# Nanobody changes against a BrnT family toxin

Target, a BrnT family toxin from Oligoflexus: MQFSWDDSKNKANQEKHGLSFEDVIPVFSDEWSIVRPDPDHTEERWVILGTARYLVVVVAVYSYRDDIIRIISARKATAKERRSYEEK

Starting nanobody: QVQLVESGGGLVQAGGSLRLSCAVSGRTSSIKVVGWFRQAPGKEREFVAGIRWSDGTTYVADSAKGRFTISRDNAKNSVYLQMDSLKPEDTALYYCAANLLEREGGVYRPERYHYWGQGTQVTVSS

Predicted structure:
């Protein structure tokens, strides 16, 4: 599993959310994660809710092509999203 | 970018057999697992069987072991669910689904699947 991202978007994400895309990588190995489509884009995008580095629950937007996961944005999960994830 | 179309559902007597087909098209090189799920009225979707795209490794739910067999035809980009010794409790809407992330624990969980077919009805009469 390979990852990519725009370095400037990663920096902006760290400034806005306190969350680097490197810290998000474990979410894609989380078997309890929840995936859904992210509609209304020219490219196909997905949303994943799962446990990131340091046990932080996050929501990440990504695209997937040719065995490469491109991380587009990430934020910490809201209380409602954490409950949805944990009630599994 | 991936489309899944189920076929082969119908009405069958208890003890009978049925073979479901899932035609997979589009960007199939992205698929890691194809799974079959089922949903009876008033119940949640449950895993039935799955097959790993790369090497054909199969996964079968305890409720289906010994009765159901999943297989793949690479030439046709199709996945099959052979259902033998059918019981009334197998009555459900059967879905095939594609998972783009390779994780063994995630094979069983519908929340890990990216693309879904519209389903095919299986009804087993007593």
């Amino acid at each position: 599993m390979q990852f990519s991202w725009d370095d400037s978007k990663n920096k902006a994400n760290q400034e806005k959310h306190g969350l680097s895309f490197e810290d998000v990588i474990p979410v894609f190995s989380d078997e309890w994660s929840i995936v859904r489509p992210d509609p209304d884009h020219t490219e196909e995008r997905w949303v994943i809710l799962g446990t990131a580095r340091y046990l932080v629950v996050v929501v990440a937007v990504y695209s997937y092509r040719d065995d490469i996961i491109r991380i587009i944005s990430a934020r910490k999960a809201t209380a409602k999203e954490r409950r949805s994830y944990e009630e599994k | 970018q991936v489309q899944l179309v189920e076929s082969g559902g119908g009405l069958v007597q208890a003890g009978g057999s049925l073979r479901l087909s899932c035609a997979v098209s589009g960007r199939t090189s992205s698929i890691k697992v194809v799974g079959w799920f089922r949903q009876a009225p008033g119940k949640e979707r449950e895993f039935v069987a799955g097959i790993r795209w790369s090497d054909g490794t199969t996964y079968v739910a305890d409720s289906a072991k010994g009765r159901f067999t999943i297989s793949r035809d690479n030439a046709k980009n199709s996945v099959y669910l052979q259902m033998d010794s059918l019981k009334p409790e197998d009555t459900a809407l059967y879905y095939c689904a594609a998972n783009l992330l390779e994780r063994e624990g995630g094979v069983y969980r519908p929340e890990r699947y990216h693309y879904w077919g519209q389903g095919t009805q299986v009804t087993v009469s007593s």

The site spans a sheet of the toxin (Ile34, Val35, Trp46, Tyr62, Tyr64, Ile69), the stretch from Phe28 to Ser33, and the helix around Ser84. The nanobody meets it mainly through CDR3. Numbering is sequential along each chain, not by an antibody scheme.

All structures here are models, and every statement about binding is a prediction computed from them, not a measurement. Each mutant is compared with the parent sequence, the best design up to that point.

## Arginine 109 to valine

In CDR3, Arg109 rests on the toxin's Trp32 and hydrogen-bonds to its backbone from Glu31 to Ser33. The valine mutant ranks far worse. No reliable pose emerges, plausibly because valine lacks both the reach and the polar tip.

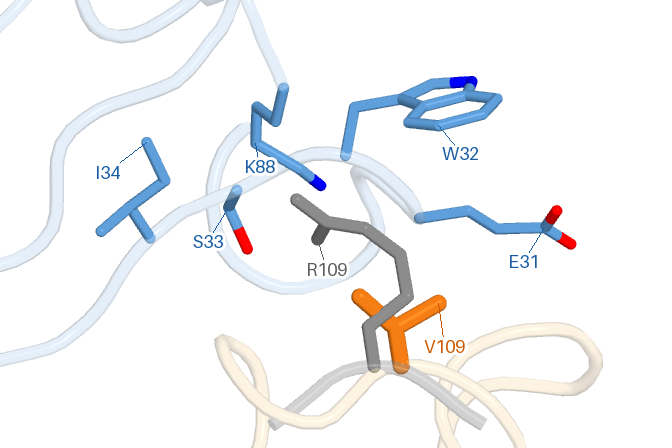
Arginine 109 to valine near Glu31, Trp32 and Ser33, with the old side chain gray, the new one orange and target residues blue. Only one of the repeated predictions is pictured each time, with dashes for its possible hydrogen bonds; the discussion ignores those that don't recur across predictions.

## Leucine 100 to asparagine

Leu100 of CDR3 lies against the toxin's Tyr64 and bonds to it through its backbone. With asparagine, predicted binding is much weaker. The placement becomes uncertain; a polar amide is probably a poor partner for the ring.

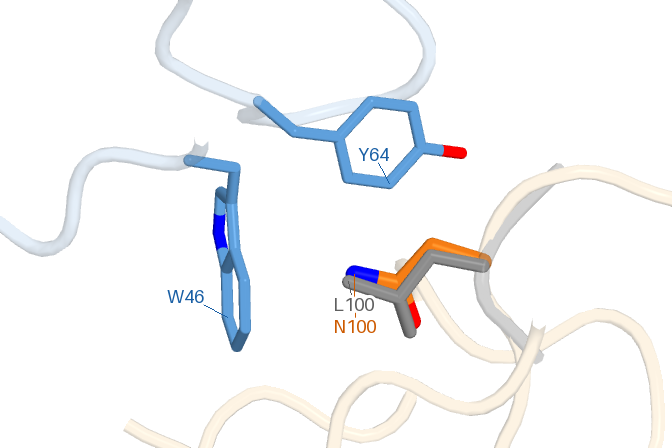
Leucine 100 to asparagine near the target's Trp46 and Tyr64.

## Glycine 105 to serine

Gly105, in CDR3, only grazes the toxin's Glu31. Serine is expected to hurt badly, and leaves no dependable pose. So faint a contact does not explain the loss.

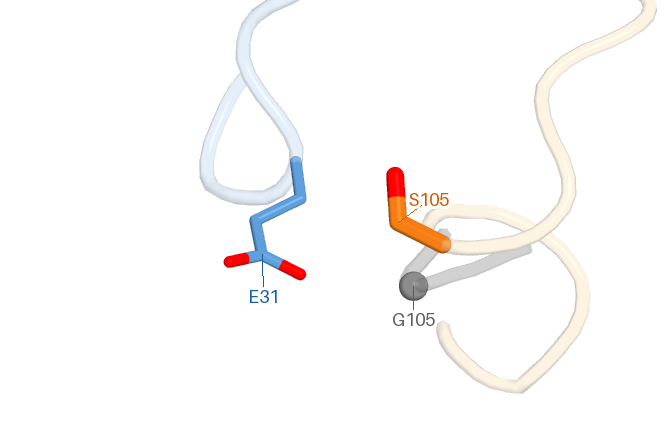
Glycine 105 to serine beside the target's Glu31.

## Glycine 105 to phenylalanine

The same glycine, at the edge of the toxin's Glu31, now takes a large ring. This mutant ranks worse, again without a settled pose. Since little serine costs even more, the loop may need glycine's backbone freedom more than its small size.

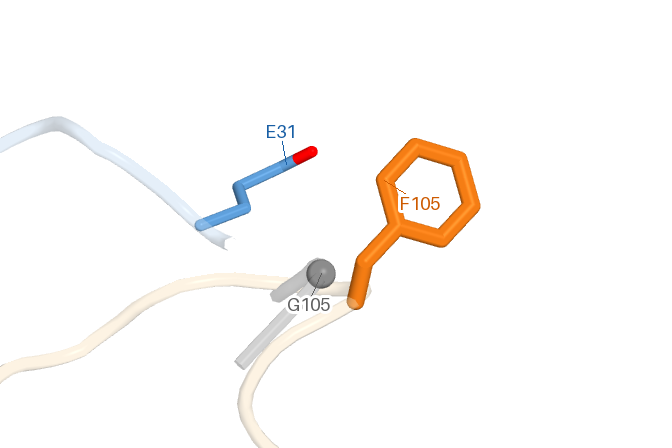
Glycine 105 to phenylalanine beside the target's Glu31.

## Arginine 103 to threonine

Arg103 of CDR3 touches and hydrogen-bonds to the toxin's Ser29. Predicted binding is stronger with threonine, and the change is carried forward. Thr103 keeps the contact without the hydrogen bond, suggesting that a compact side chain fits this spot better.

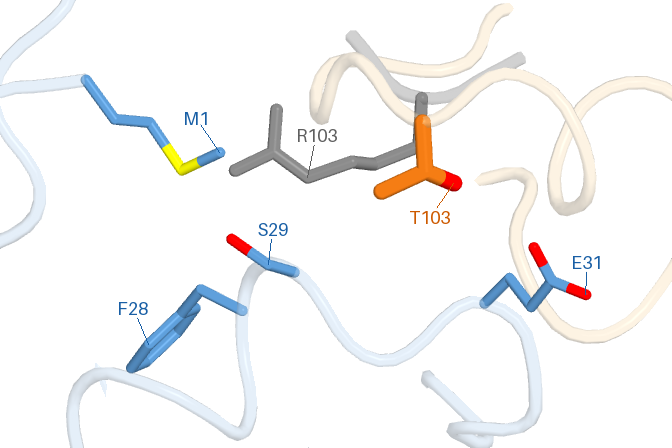
Arginine 103 to threonine near the target's Phe28, Ser29 and Glu31.

## Histidine 114 to asparagine

Late in CDR3, His114 sits against the toxin's Val35 and Trp46 and hydrogen-bonds to Tyr62. Asparagine ranks worse. Only the Trp46 contact survives, so the ring seems to fill space and reach a partner that the smaller amide cannot.

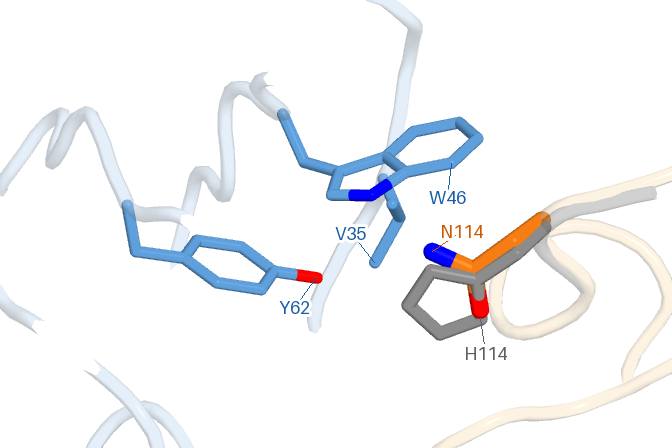
Histidine 114 to asparagine among the target's Val35, Trp46 and Tyr62.

## Glutamate 111 to arginine

Glu111 of CDR3 leans on the toxin's Ile34 and pairs backbone to backbone with Val35. Arginine is expected to help, and joins the parent sequence. It keeps both contacts and adds hydrogen bonds to the toxin's Ser84 and to the backbone of Ser84 and Glu87. Meanwhile, the nanobody's Arg112 bonds to the target backbone at Asp30, while Arg109 lets go of it at Trp32 and Ser33. Greater reach and a positive charge on this acid-rich face may account for the gain.

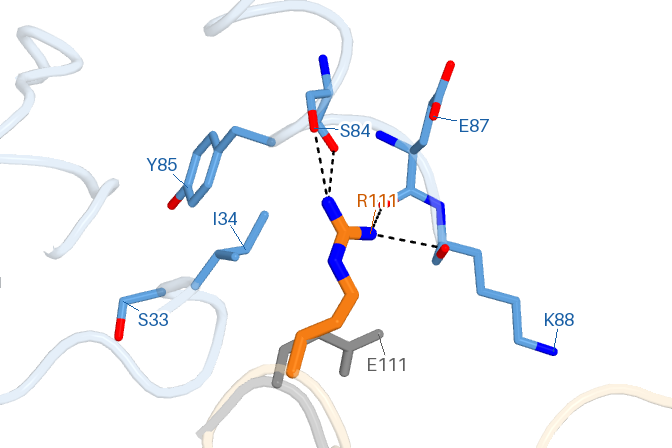
Glutamate 111 to arginine near the target's Ile34, Ser84 and Glu87.

## Arginine 27 to tyrosine

In CDR1, Arg27 touches the toxin's Arg65, putting like charges together. The mutant ranks about the same and is not kept. Tyr27 lies against Arg65 and hydrogen-bonds to Asp66, while the nanobody's Ser30 and Leu101 pick up the toxin's Tyr64 and Met1, respectively. The repulsion apparently costs little.

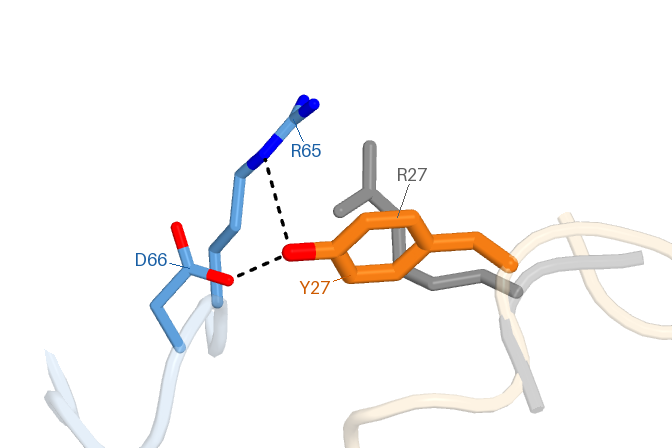
Arginine 27 to tyrosine near the target's Arg65 and Asp66.

## Asparagine 99 to leucine

Asn99, at the start of CDR3, has no lasting contact with the toxin. The leucine mutant ranks better and becomes the parent sequence. Leu99 also stays clear of the target, but neighboring Leu101 now meets the toxin's Tyr62 and Tyr64. Arg111 loses its bond to the target's Ser84 side chain, and Arg112 its bond to Asp30. The benefit is presumably indirect, through the shape of the loop.

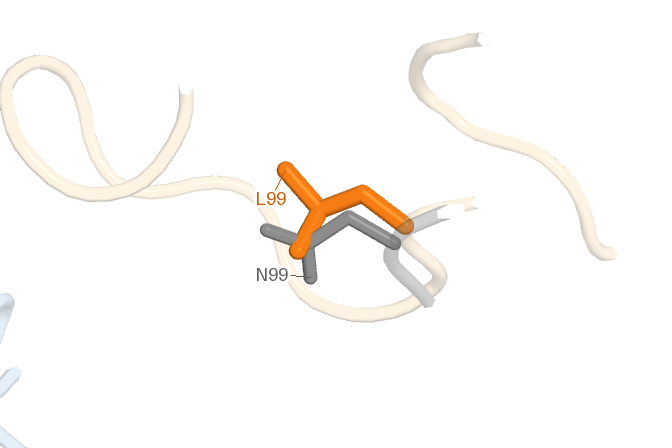
Asparagine 99 to leucine, with no target residue close enough to draw.

## Threonine 103 to histidine

Thr103 nestles against the toxin's Ser29 and Glu31. Histidine weakens predicted binding. It keeps both contacts and adds a hydrogen bond to the Ser29 backbone, and the nanobody's Arg27 touches the target's Arg65. As with arginine at 103, the extra bond may not pay for the bulk.

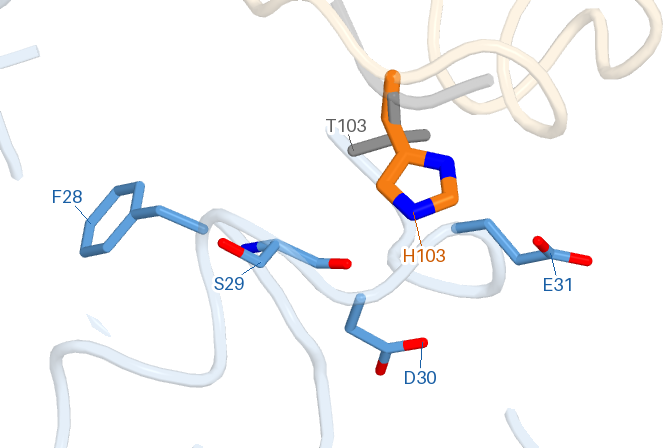
Threonine 103 to histidine near the target's Ser29 and Glu31.

## Glycine 106 to aspartate

Gly106 of CDR3 just brushes the toxin's Glu31. Aspartate ranks far worse, with no trustworthy pose. It may both restrict the backbone and repel the glutamate.

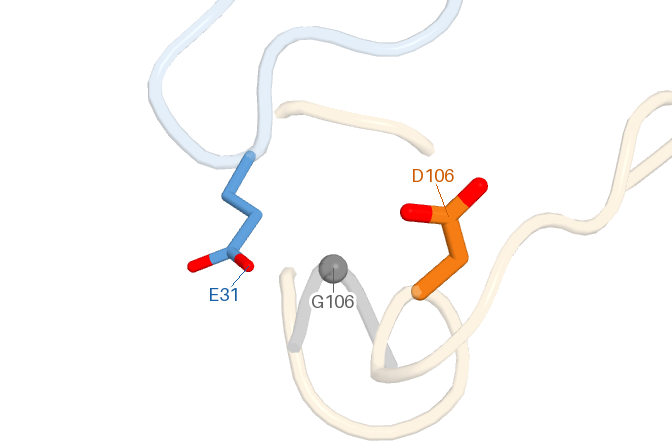
Glycine 106 to aspartate beside the target's Glu31.

## Arginine 111 to glutamate

This reversal replaces the arginine that rests on the toxin's Ile34 and pairs with the Val35 backbone. It is expected to hurt. Glutamate keeps both contacts, and the nanobody's Arg27, Leu101 and Arg109 even add others, to the toxin's Arg65, Met1 and Trp32 backbone. The contacts do not explain the drop, which points toward charge.

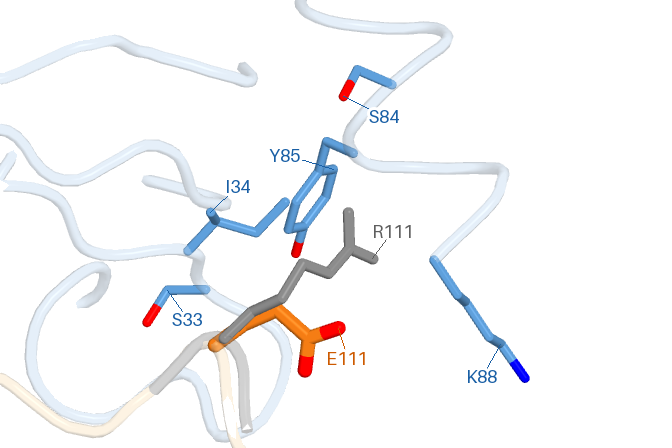
Arginine 111 to glutamate near the target's Ile34, Ser84 and Lys88.

## Arginine 109 to methionine

In the current parent sequence, Arg109 simply lies against the toxin's Trp32. Predicted binding is weaker with methionine, although it still touches the ring. Taken with valine, this suggests that length helps hold the pose, while arginine's charged tip adds something beside the tryptophan and its acidic neighbors.

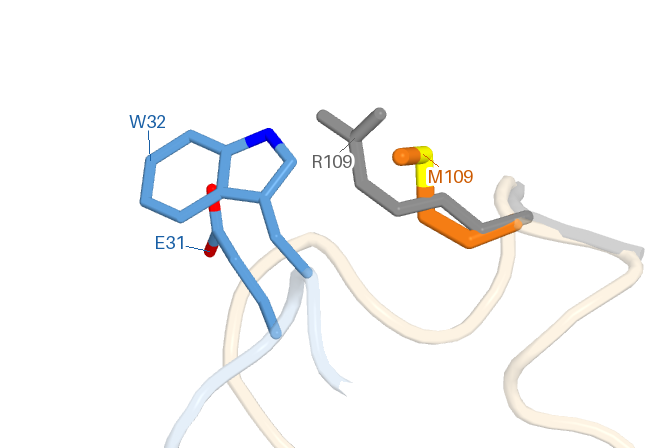
Arginine 109 to methionine near the target's Glu31 and Trp32.

## Glycine 106 to arginine

Here the glycine skimming the toxin's Glu31 receives a positive side chain. The mutant ranks worse. Arg106 forms a salt bridge with Glu31 and touches Trp32, and Arg109 regains its bonds to the target backbone at Trp32 and Ser33. However, the nanobody's Leu101 leaves Tyr62, Tyr64 and Ile69 for Phe28. Both charges lose at 106, so glycine probably permits the loop shape that seats Leu101.

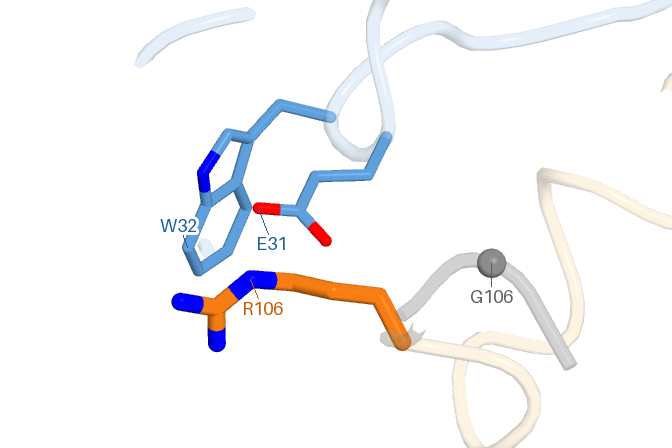
Glycine 106 to arginine near the target's Glu31 and Trp32.

## Arginine 112 to tyrosine

Arg112 of CDR3 lies along the toxin's Glu31 and Ser33, hydrogen-bonding to the serine. Tyrosine is expected to hurt greatly. No convincing pose remains; a rigid, neutral ring likely suits this acidic loop poorly.

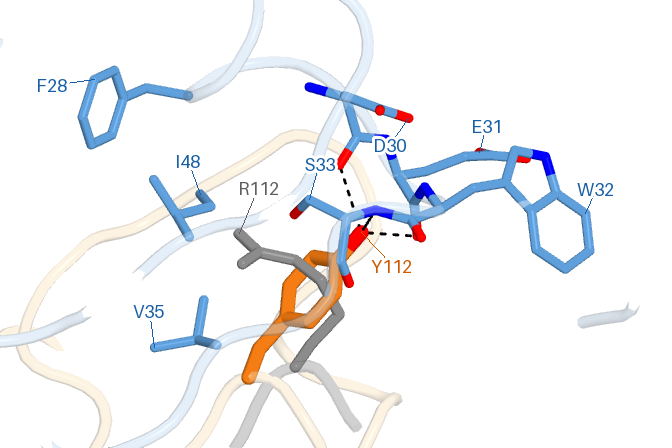
Arginine 112 to tyrosine near the target's Asp30, Glu31 and Ser33.

## Arginine 112 to serine

The same arginine, against the toxin's Glu31 and Ser33, is now shortened. Predicted binding is much weaker. Ser112 bonds to the Ser33 backbone but loses the packing, and renewed bonds from Arg109 to the target backbone do not compensate. With large and small replacements both losing, arginine's reach and charge appear to be what matter.

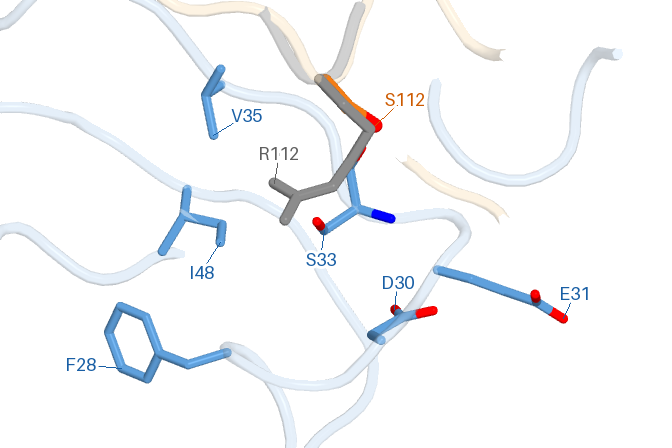
Arginine 112 to serine near the target's Asp30, Glu31 and Ser33.

## Arginine 27 to tyrosine, with leucine 99 present

Arg27 still sits near the like charge of the toxin's Arg65. Tyrosine leaves predicted binding essentially unchanged, and the parent sequence stands. It again touches Arg65 and bonds to Asp66, suggesting that this edge of the site contributes little.

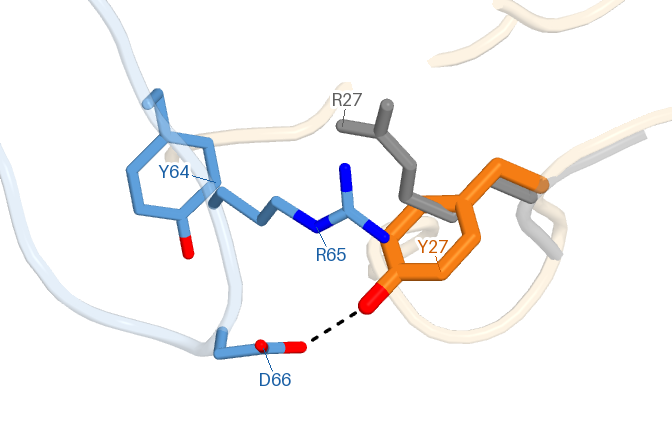
Arginine 27 to tyrosine near the target's Tyr64, Arg65 and Asp66.

## The best design

The best design combines asparagine 99 to leucine, arginine 103 to threonine and glutamate 111 to arginine. It ranks far better than the starting nanobody, and its interface is modeled with confidence.

Final sequence: QVQLVESGGGLVQAGGSLRLSCAVSGRTSSIKVVGWFRQAPGKEREFVAGIRWSDGTTYVADSAKGRFTISRDNAKNSVYLQMDSLKPEDTALYYCAALLLETEGGVYRPRRYHYWGQGTQVTVSS

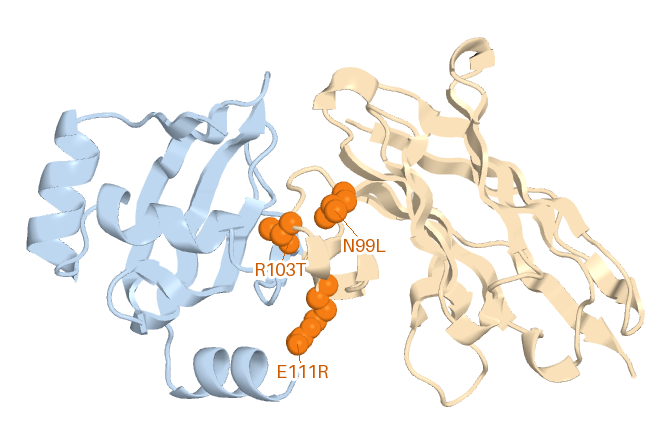
The final complex, with the target pale blue, the nanobody pale orange and the changed side chains as orange spheres.

## What this target wants

On the toxin's sheet, the predictions favor hydrophobic and ring-shaped side chains from CDR3: Leu100 on Tyr64, Leu101 against Tyr62, Tyr64 and Ile69, and His114 against Val35, Trp46 and Tyr62. Leucine at 99 seems to support this from behind. The nanobody's Tyr115, on Glu44 and Trp46, and Lys32, paired with Asp67, also make contacts but are untested, as is Leu101.

Along the toxin's Glu31 to Val35, the predictions favor arginine at nanobody positions 109, 111 and 112, with compact threonine at 103 against Ser29. Position 27 takes arginine or tyrosine about equally well.

They disfavor replacing the glycines at 105 and 106, an acid at 111, bulk at 103, neutral residues at 109 or 112, and asparagine at 100 or 114. A new hydrogen bond or salt bridge does not by itself strengthen predicted binding.